The target is the molybdopterin synthase sulfur carrier subunit from Planctomycetota.

Target sequence: MKVTVKYSAQARAATGLGSEEIELDEPITVHDLVIRLARQHGSAFRRLALDAGGCPHPSLLVAIGDDQVRPGDHRRLASGEVVTIIPPISGG

Starting nanobody, numbered sequentially along the chain: QVQLVESGGGLVQPGGRLRLSCAASGFTHKILLTQWYRQSPGTERELVAAIQNIEDETDYGDSVKGRFTISRDNAKTTVYLEMNSLKPEDTATYYCSALTVAGQYWGRGTQVTVSS

Backbone model:
């Protein structure tokens, strides 16, 4: 199955990509996708996407299509979905 | 056709209050995050408050915590900033920003002046 990942703002700068297609052997969760992307990209992206413990950063904004989901969401991805990765919100 | 229109700015005395509104129209994507920023002449734009679409989670800049409250009226696609206990240091142009999967959008700003 294939999903499209779009990178916004600093995530686009950190990966050098506006988007990419990810081929999956089986449906995975949003949580697992974020971890996989962090492994595939360099340290600049990893710092945006993961917390110090190696889990998806709770401040990361993730959307499937037009709908926001938590970066640790258990929702399984479906073929043809578009996942948008948006950098963490700064602030107190 | 995408628009963010700020309103509610004005002149107020120290200790006063104002309510800013940010009305969104023309969006073809859901707004994921709405933020208020402010900027005084000669300074960088500063994040004031944010509200996420998911569970209406809010966040605030340290300088306004406890004095400002951000909220949303989903029926009217309007986000508010309630500003209490205003200080001269709060004087700035306040900008609304909305983030969608298609990008970030900005309003033209509304002036808040706190002066005795």
């Amino acid at each position: 199955m294939k999903v499209t990942v779009k990178y916004s703002a600093q995530a686009r700068a950190a990966t050098g990509l506006g988007s990419e297609e990810i081929e999956l052997d089986e449906p995975i969760t949003v949580h697992d996708l974020v971890i996989r992307l962090a492994r595939q990209h360099g340290s600049a992206f990893r710092r945006l996407a993961l917390d110090a413990g190696g889990c998806p950063h709770p401040s990361l904004l993730v959307a499937i299509g037009d709908d926001q989901v938590r970066p640790g969401d258990h929702r399984r991805l479906a073929s043809g979905e578009v996942v948008t990765i948006i950098p963490p919100i700064s602030g107190g | 056709q995408v628009q963010l229109v700020e309103s509610g700015g004005g002149l107020v005395q120290p200790g006063g209050r104002l309510r800013l509104s940010c009305a969104a129209s023309g969006f073809t994507h859901k707004i994921l995050l709405t933020q208020w920023y402010r900027q005084s002449p000669g300074t960088e734009r500063e994040l004031v408050a944010a509200i996420q679409n998911i569970e209406d989670e809010t966040d605030y800049g340290d300088s306004v915590k406890g004095r400002f409250t951000i909220s949303r009226d989903n029926a009217k696609t309007t986000v508010y900033l309630e500003m209490n206990s205003l200080k001269p240091e709060d004087t700035a142009t306040y900008y609304c920003s909305a983030l969608t999967v298609a990008g970030q959008y900005w309003g033209r700003g509304t002036q808040v002046t706190v002066s005795s």

All structures and outcomes described here are computed by a structural model and have not been verified by measurement.

Per the model, binding after K30E falls sharply relative to the starting design. The binder's Lys30, in CDR1, forms a salt bridge with target Asp67 and lies against target Asp66, to which its backbone also hydrogen-bonds. With glutamate here, the model finds no reliable arrangement of the complex. The likely cause is repulsion between the new carboxylate and this acidic loop.

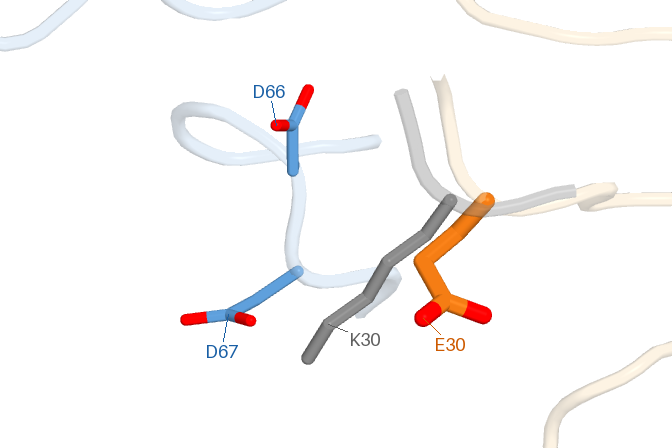
Close-up of K30E beside target Asp66 and Asp67, with the old side chain in gray, the new one in orange and the target's residues in blue. Here and below, any dashes link polar atoms that lie close in one sampled model; the text goes by what most predictions agree on, which may be fewer bonds.

The D59E variant is predicted to bind about as tightly as the starting design. Neither aspartate nor glutamate at this CDR2 position makes a lasting contact with the target, so lengthening the side chain plausibly changes little. The edit is not kept.

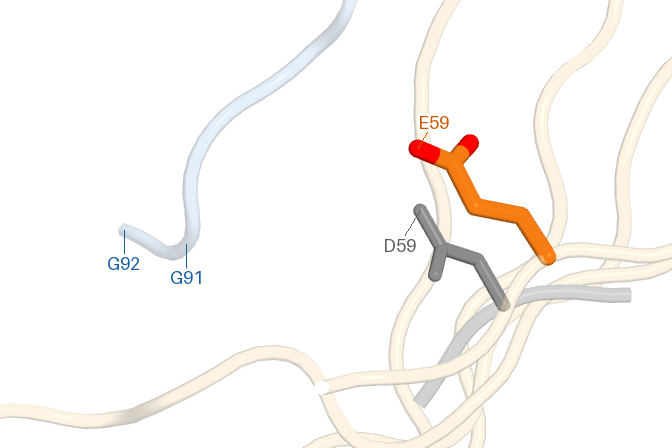
Close-up of D59E with target Gly91 and Gly92.

Predicted affinity for the I54W variant drops steeply. The binder's Ile54, in CDR2, rests against the target loop formed by Gln68, Val69 and Arg70, and its backbone hydrogen-bonds to Gln68. The tryptophan variant cannot be placed with confidence, which suggests that a large, rigid indole does not fit where the aliphatic side chain sits.

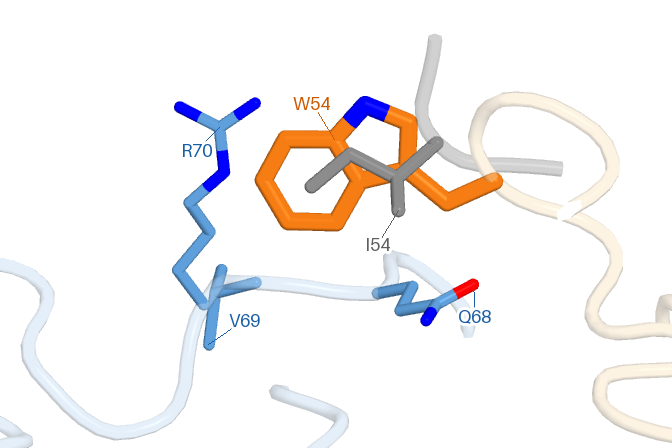
Close-up of I54W with target Gln68, Val69 and Arg70.

After Q52R+I54L+E55D+E57R, all in CDR2, modelled binding weakens relative to the starting design. The binder's Gln52 hydrogen-bonds to target Gln68, whereas Arg52 reaches the backbone of target Pro58 and lies against Leu61. Leu54 still meets target Gln68 and Arg70, but lacks the Val69 contact and the backbone hydrogen bond. The salt bridges from binder Glu55 and Glu57 to target Arg70 disappear, and neither replacement holds a contact. A looser grip on this loop probably explains the decline, though no single edit can be blamed.

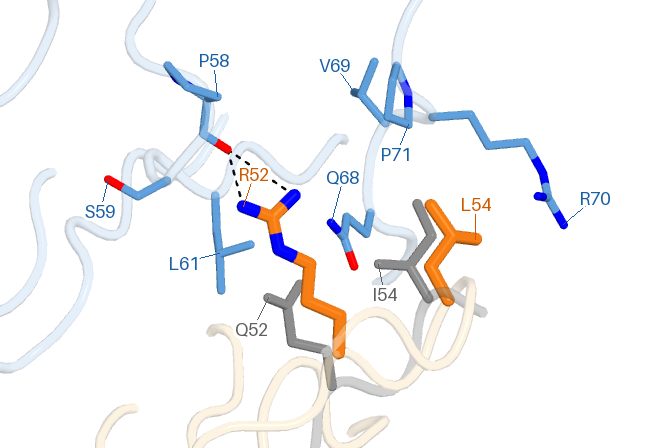
Close-up of I54L and Q52R with target residues including Pro58, Leu61, Gln68 and Arg70.

The L32K+I54V+E57R+D59S variant is expected to bind much less tightly than the starting design, and its position on the target is uncertain. It puts a charge on CDR1 where the binder's Leu32 lies against target Gln68, shortens the side chain at 54, and turns an acidic partner of target Arg70 into a like charge. Binder position 59 has no steady contact to lose. Any of the first three edits could contribute.

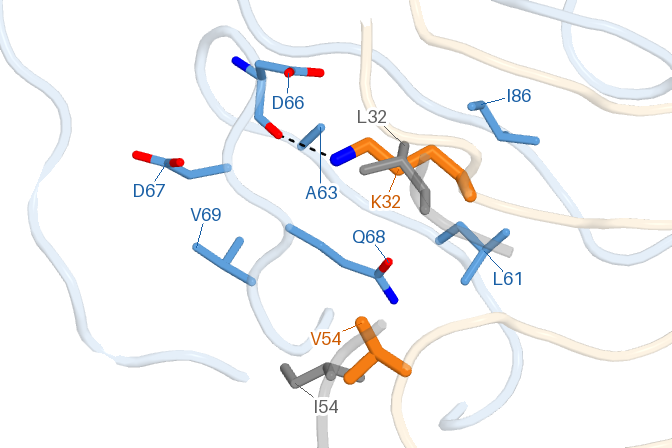
Close-up of L32K and I54V with target residues including Leu61, Asp66, Gln68 and Val69.

Computed affinity for the H29S+Q52I variant goes down by a wide margin, and no dependable complex emerges. In the starting design, the binder's His29 in CDR1 hydrogen-bonds to target Asp66, and Gln52 to target Gln68. Serine may be too short to stand in for histidine, and the isoleucine side chain cannot hydrogen-bond at all. The result suggests that these polar contacts matter, without separating them.

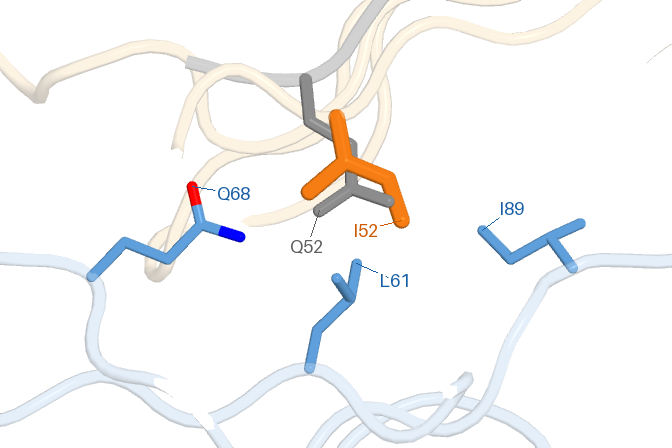
Close-up of Q52I with target Leu61, Gln68 and Ile89.

Per the model, binding after A50F+N53Q+I54E+V101Y moves far below that of the starting design, leaving no well-defined binding mode. In CDR2, the binder's Ala50 has no regular target contact and Asn53 only grazes target Gln68. The other edits alter established packing: glutamate brings a charge to the site of Ile54, and tyrosine adds a ring where Val101, in CDR3, rests on the target's strand residue Thr84. Crowding or a poorly accommodated charge could be responsible.

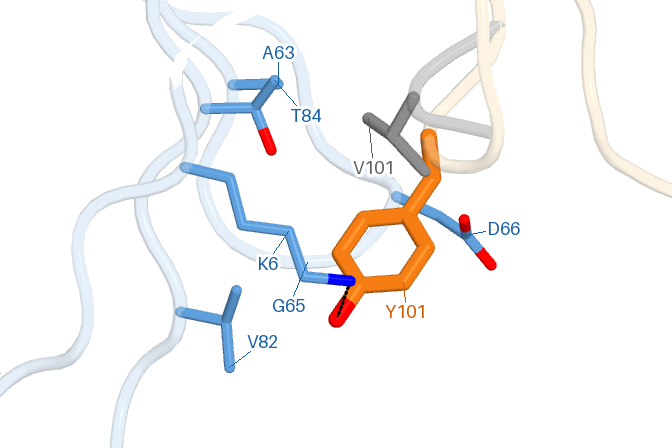
Close-up of V101Y with target residues including Ala63, Asp66, Val82 and Thr84.

The D59S variant binds, by prediction, about as tightly as the starting design. Serine at binder position 59 makes no persistent contact, just like aspartate and glutamate. The negative charge here therefore appears dispensable, but removing it brings no gain and the edit is not kept.

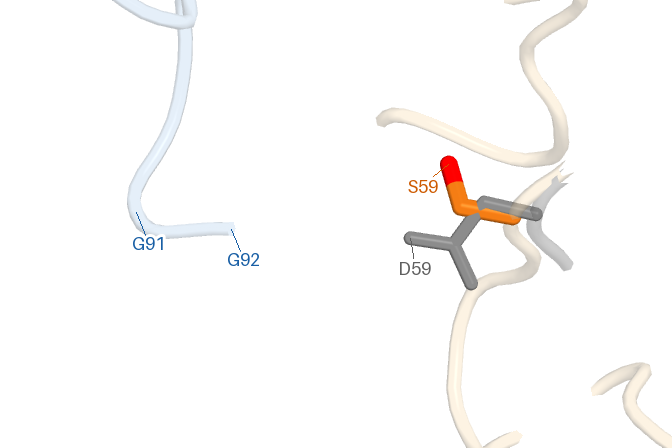
Close-up of D59S with target Gly91 and Gly92.

Predicted affinity for the L32Y+L33F+A50P+I54V variant is much lower, and the model does not settle on a complex. The binder's Leu32 and Leu33, in CDR1, lie against target Gln68 and the strand residue Leu61, respectively. Aromatic rings may fit these sites poorly, while proline at 50 could distort the binder's backbone and valine at 54 offers less reach. The effects cannot be told apart.

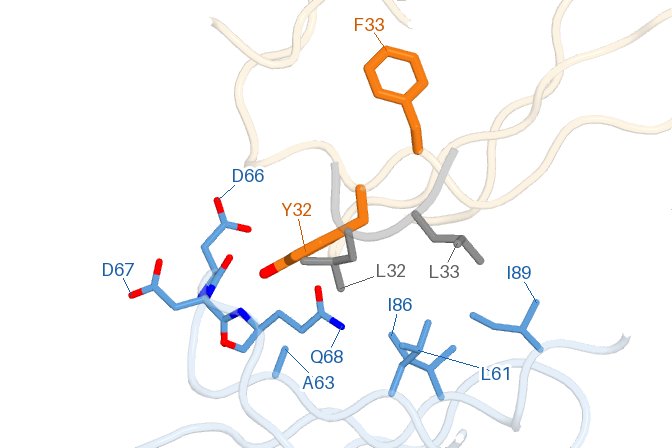
Close-up of L32Y and L33F, with the variant laid onto the earlier design's pose, showing target residues including Leu61, Gln68, Ile86 and Ile89.

Modelled binding after L33G+D59Y moves downward relative to the starting design. Glycine removes the binder side chain that covers target Leu61 and makes no contact in its place. The binder's Tyr59 newly reaches Gly91, near the target's C-terminus. Losing the hydrophobic contact plausibly outweighs this addition, although the edits are not tested separately.

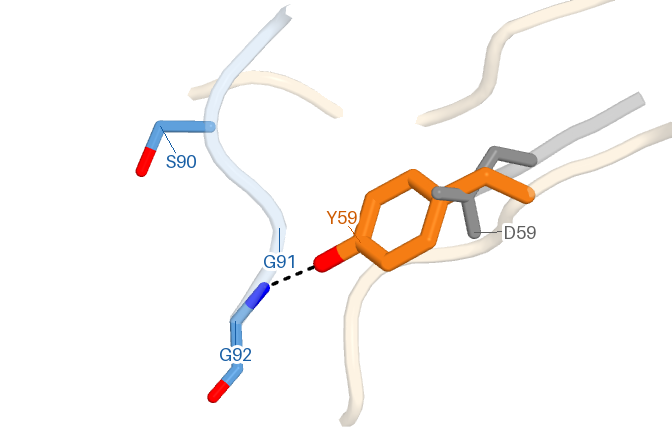
Close-up of D59Y with target Ser90, Gly91 and Gly92.

With L33F alone, the complex is predicted to be less tight than with the starting design. The binder's Phe33 lies against target Ile89 and gives up the contact that leucine makes with target Leu61. Both glycine and phenylalanine thus lose Leu61, suggesting that this site needs a side chain of the right shape as well as a hydrophobic one.

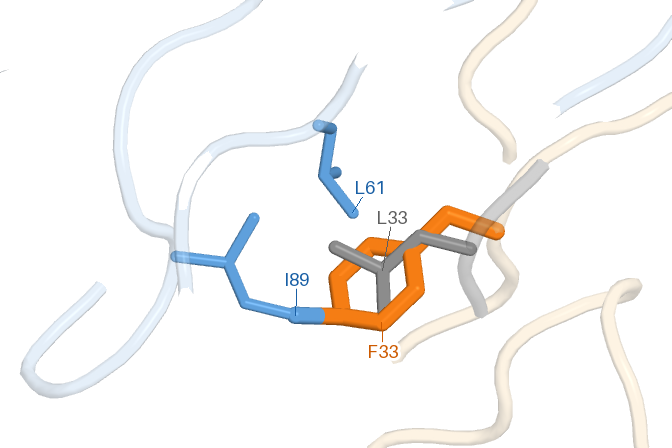
Close-up of L33F with target Leu61 and Ile89.

Expected affinity for the I54N variant falls greatly, and no trustworthy complex is obtained. Asparagine is close to isoleucine in size, so bulk is an unlikely cause. Its amide may be costly to bury against target Gln68, Val69 and Arg70 without suitable hydrogen-bond partners. The starting design remains the best design so far.

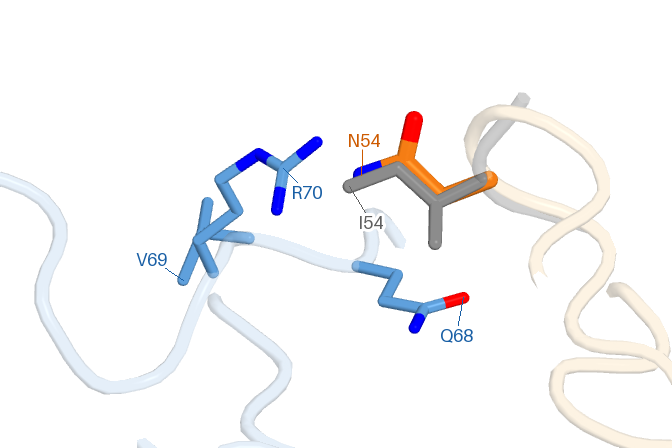
Close-up of I54N with target Gln68, Val69 and Arg70.

Per the model, binding after K30N+Q52N+E55D+L99K moves upward, and this variant becomes the best design so far. The binder's Asn30 gives up the salt bridge to target Asp67, but keeps the packing and backbone hydrogen bond to Asp66 and adds hydrogen bonds to that residue's side chain and backbone. The shorter Asn52 and Asp55 preserve the hydrogen bond to target Gln68 and the salt bridge to Arg70, respectively.

In CDR3, the binder's Leu99 rests on target Ile86, whereas Lys99 lies along Leu61 and Pro88 and hydrogen-bonds to the backbone of Pro87 and Pro88. Lysine suits such a site, since its hydrocarbon stem can cover nonpolar surface while its amine reaches carbonyl oxygens. Target Pro88 also gains packing from binder Leu33 and a hydrogen bond to its backbone from binder Gln35. These new contacts may explain the gain, but the credit belongs to the four edits together.

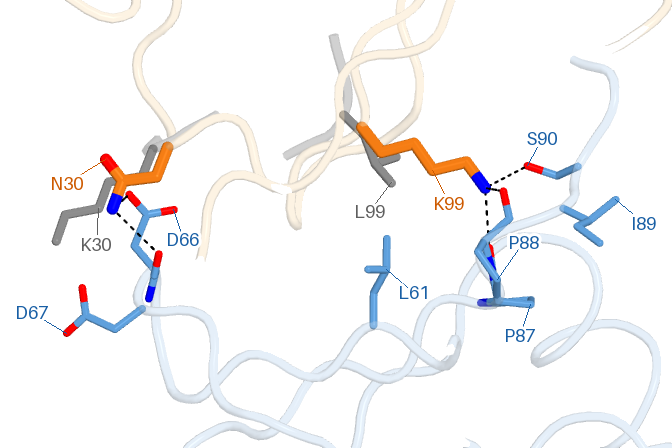
Close-up of L99K and K30N with target residues including Leu61, Asp66, Asp67, Pro87 and Pro88.

The K99R variant is computed to bind about as tightly as the best design so far. The binder's Arg99 lies against target Ile86 and Ile89 in place of Leu61 and Pro88, and lacks lysine's hydrogen bonds to the target backbone. The contacts from binder Leu33 and Gln35 to Pro88 also vanish. The new packing may compensate, but the contacts do not clearly explain the unchanged outcome. Lysine is retained.

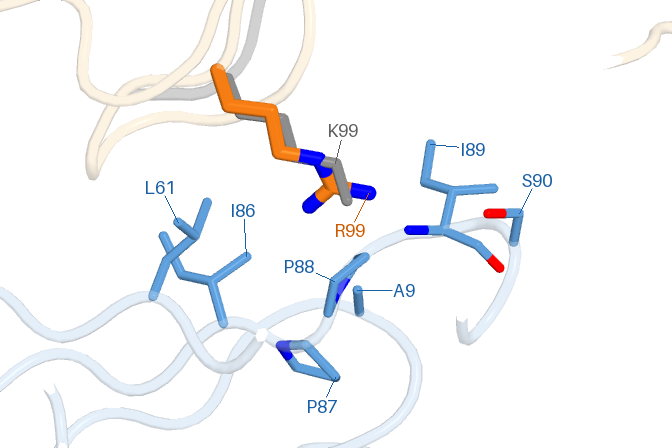
Close-up of K99R with target residues including Leu61, Ile86, Pro88 and Ile89.

Predicted affinity for the H29W+N30Y+D55Y+K99I variant goes down sharply, with no convincing placement on the target. Large aromatics replace the binder's His29 and Asn30, which hydrogen-bond to target Asp66. Tyr55 cannot form a salt bridge with target Arg70, and Ile99 has no amine to offer the backbone of Pro87 and Pro88. Polar contacts are disturbed in every CDR at once, so the loss cannot be traced to one position.

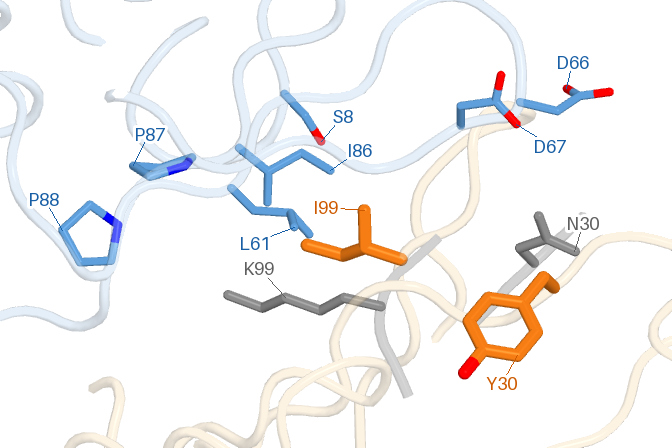
Close-up of K99I and N30Y with target residues including Leu61, Asp66, Pro87 and Pro88.

After I54G+V101I, modelled binding rises above that of the best design so far, and both edits are carried forward. The binder's Gly54 gives up isoleucine's packing against target Gln68, Val69 and Arg70, and only brushes Gln68. Ile101 keeps the contact with target Thr84, and the backbone of binder Leu32 gains a hydrogen bond to Gln68. The larger side chain at 101 may fit better, or glycine may let the loops settle closer; neither edit is isolated. Because glycine is tolerated here, the results with tryptophan and asparagine probably reflect unsuitable side chains more than lost packing.

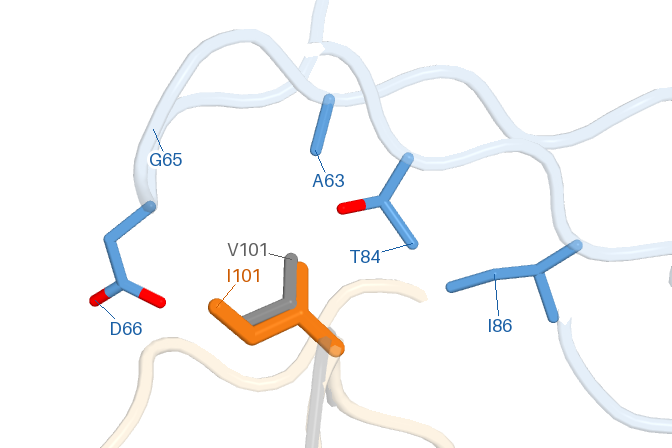
Close-up of V101I with target residues including Ala63, Thr84 and Ile86.

The H29Q+N52S+G54Q+D55I variant is predicted to bind far less tightly than the best design so far, and its orientation on the target is unresolved. The edits change the binder's hydrogen-bond partners for target Asp66 and Gln68 and remove the charge paired with Arg70. Gln54 also places an amide where asparagine is poorly tolerated. Each is a plausible contributor, and none is established as the cause.

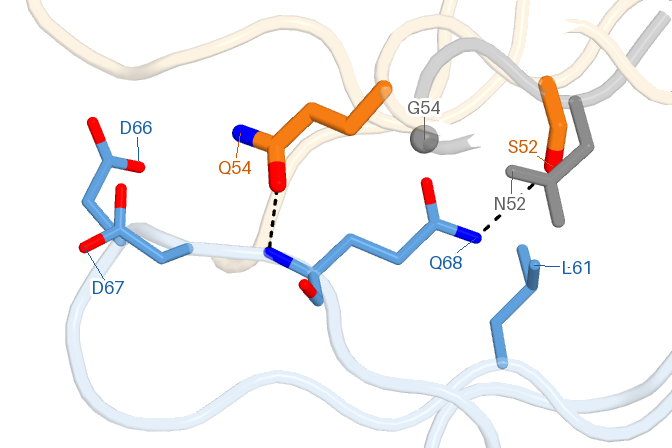
Close-up of G54Q and N52S with target Leu61, Asp66, Asp67 and Gln68.

Predicted affinity for the G54L variant goes up, and the edit is kept. Where glycine scarcely reaches target Gln68, the binder's Leu54 fits against Gln68, Val69 and Arg70. As the only edit, it accounts for the gain, probably by covering the nonpolar parts of this loop without the bulk of tryptophan or the polarity of asparagine. This also suggests that the decline with Q52R+I54L+E55D+E57R comes from leucine's accompanying edits or their combination.

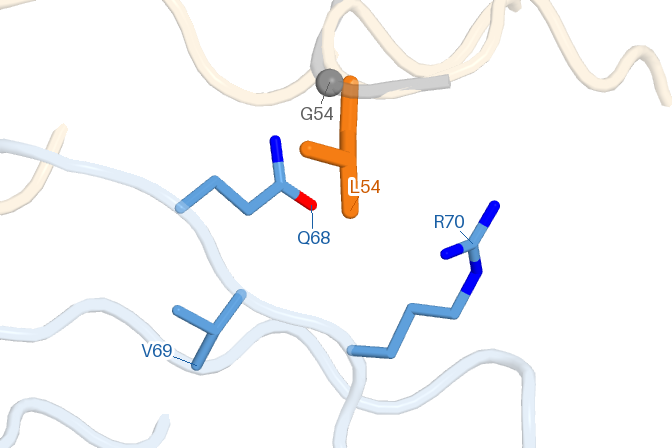
Close-up of G54L with target Gln68, Val69 and Arg70.

The best design overall carries K30N+Q52N+I54L+E55D+L99K+V101I. It has a confidently modelled interface and is predicted to bind far more tightly than the starting design.

Final sequence: QVQLVESGGGLVQPGGRLRLSCAASGFTHNILLTQWYRQSPGTERELVAAINNLDDETDYGDSVKGRFTISRDNAKTTVYLEMNSLKPEDTATYYCSAKTIAGQYWGRGTQVTVSS

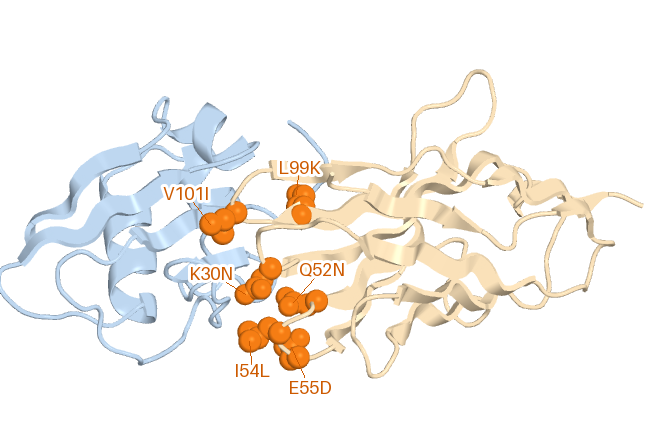
The whole final complex, with the target in pale blue, the binder in pale orange and the side chains that differ from the start as orange spheres.

For this target, the predictions favor a binder that holds the loop from Asp66 to Arg70 with hydrogen bonds and compact aliphatic side chains. Target Asp66 takes polar partners, here binder His29 and Asn30. Target Gln68 takes a side-chain amide at binder position 52, along with packing and a backbone hydrogen bond from Leu32, while leucine at 54 covers Gln68 through Arg70. Acidic residues at binder positions 55 and 57 can pair with Arg70, but those salt bridges are not among the final design's contacts and appear not to be essential.

On the target's strands and C-terminal segment, the predictions favor binder Leu33 against Leu61 and Pro88, and a branched aliphatic residue at 101 against Thr84. A long basic side chain suits binder position 99: lysine hydrogen-bonds to the target backbone from Pro87 to Ile89, and arginine fares similarly through different contacts. Binder Gln35 adds a hydrogen bond to the backbone of Pro88, and the framework residue Tyr37 lies against target Ser90 and bonds to its backbone. Binder position 59 accepts aspartate, glutamate or serine with little effect.

The clearest things to avoid, by these predictions, are a negative charge at binder position 30, tryptophan or asparagine at 54, and phenylalanine at 33. Variants that replace several polar contacts with nonpolar or aromatic side chains also fare poorly, though the cost of each such edit remains unresolved.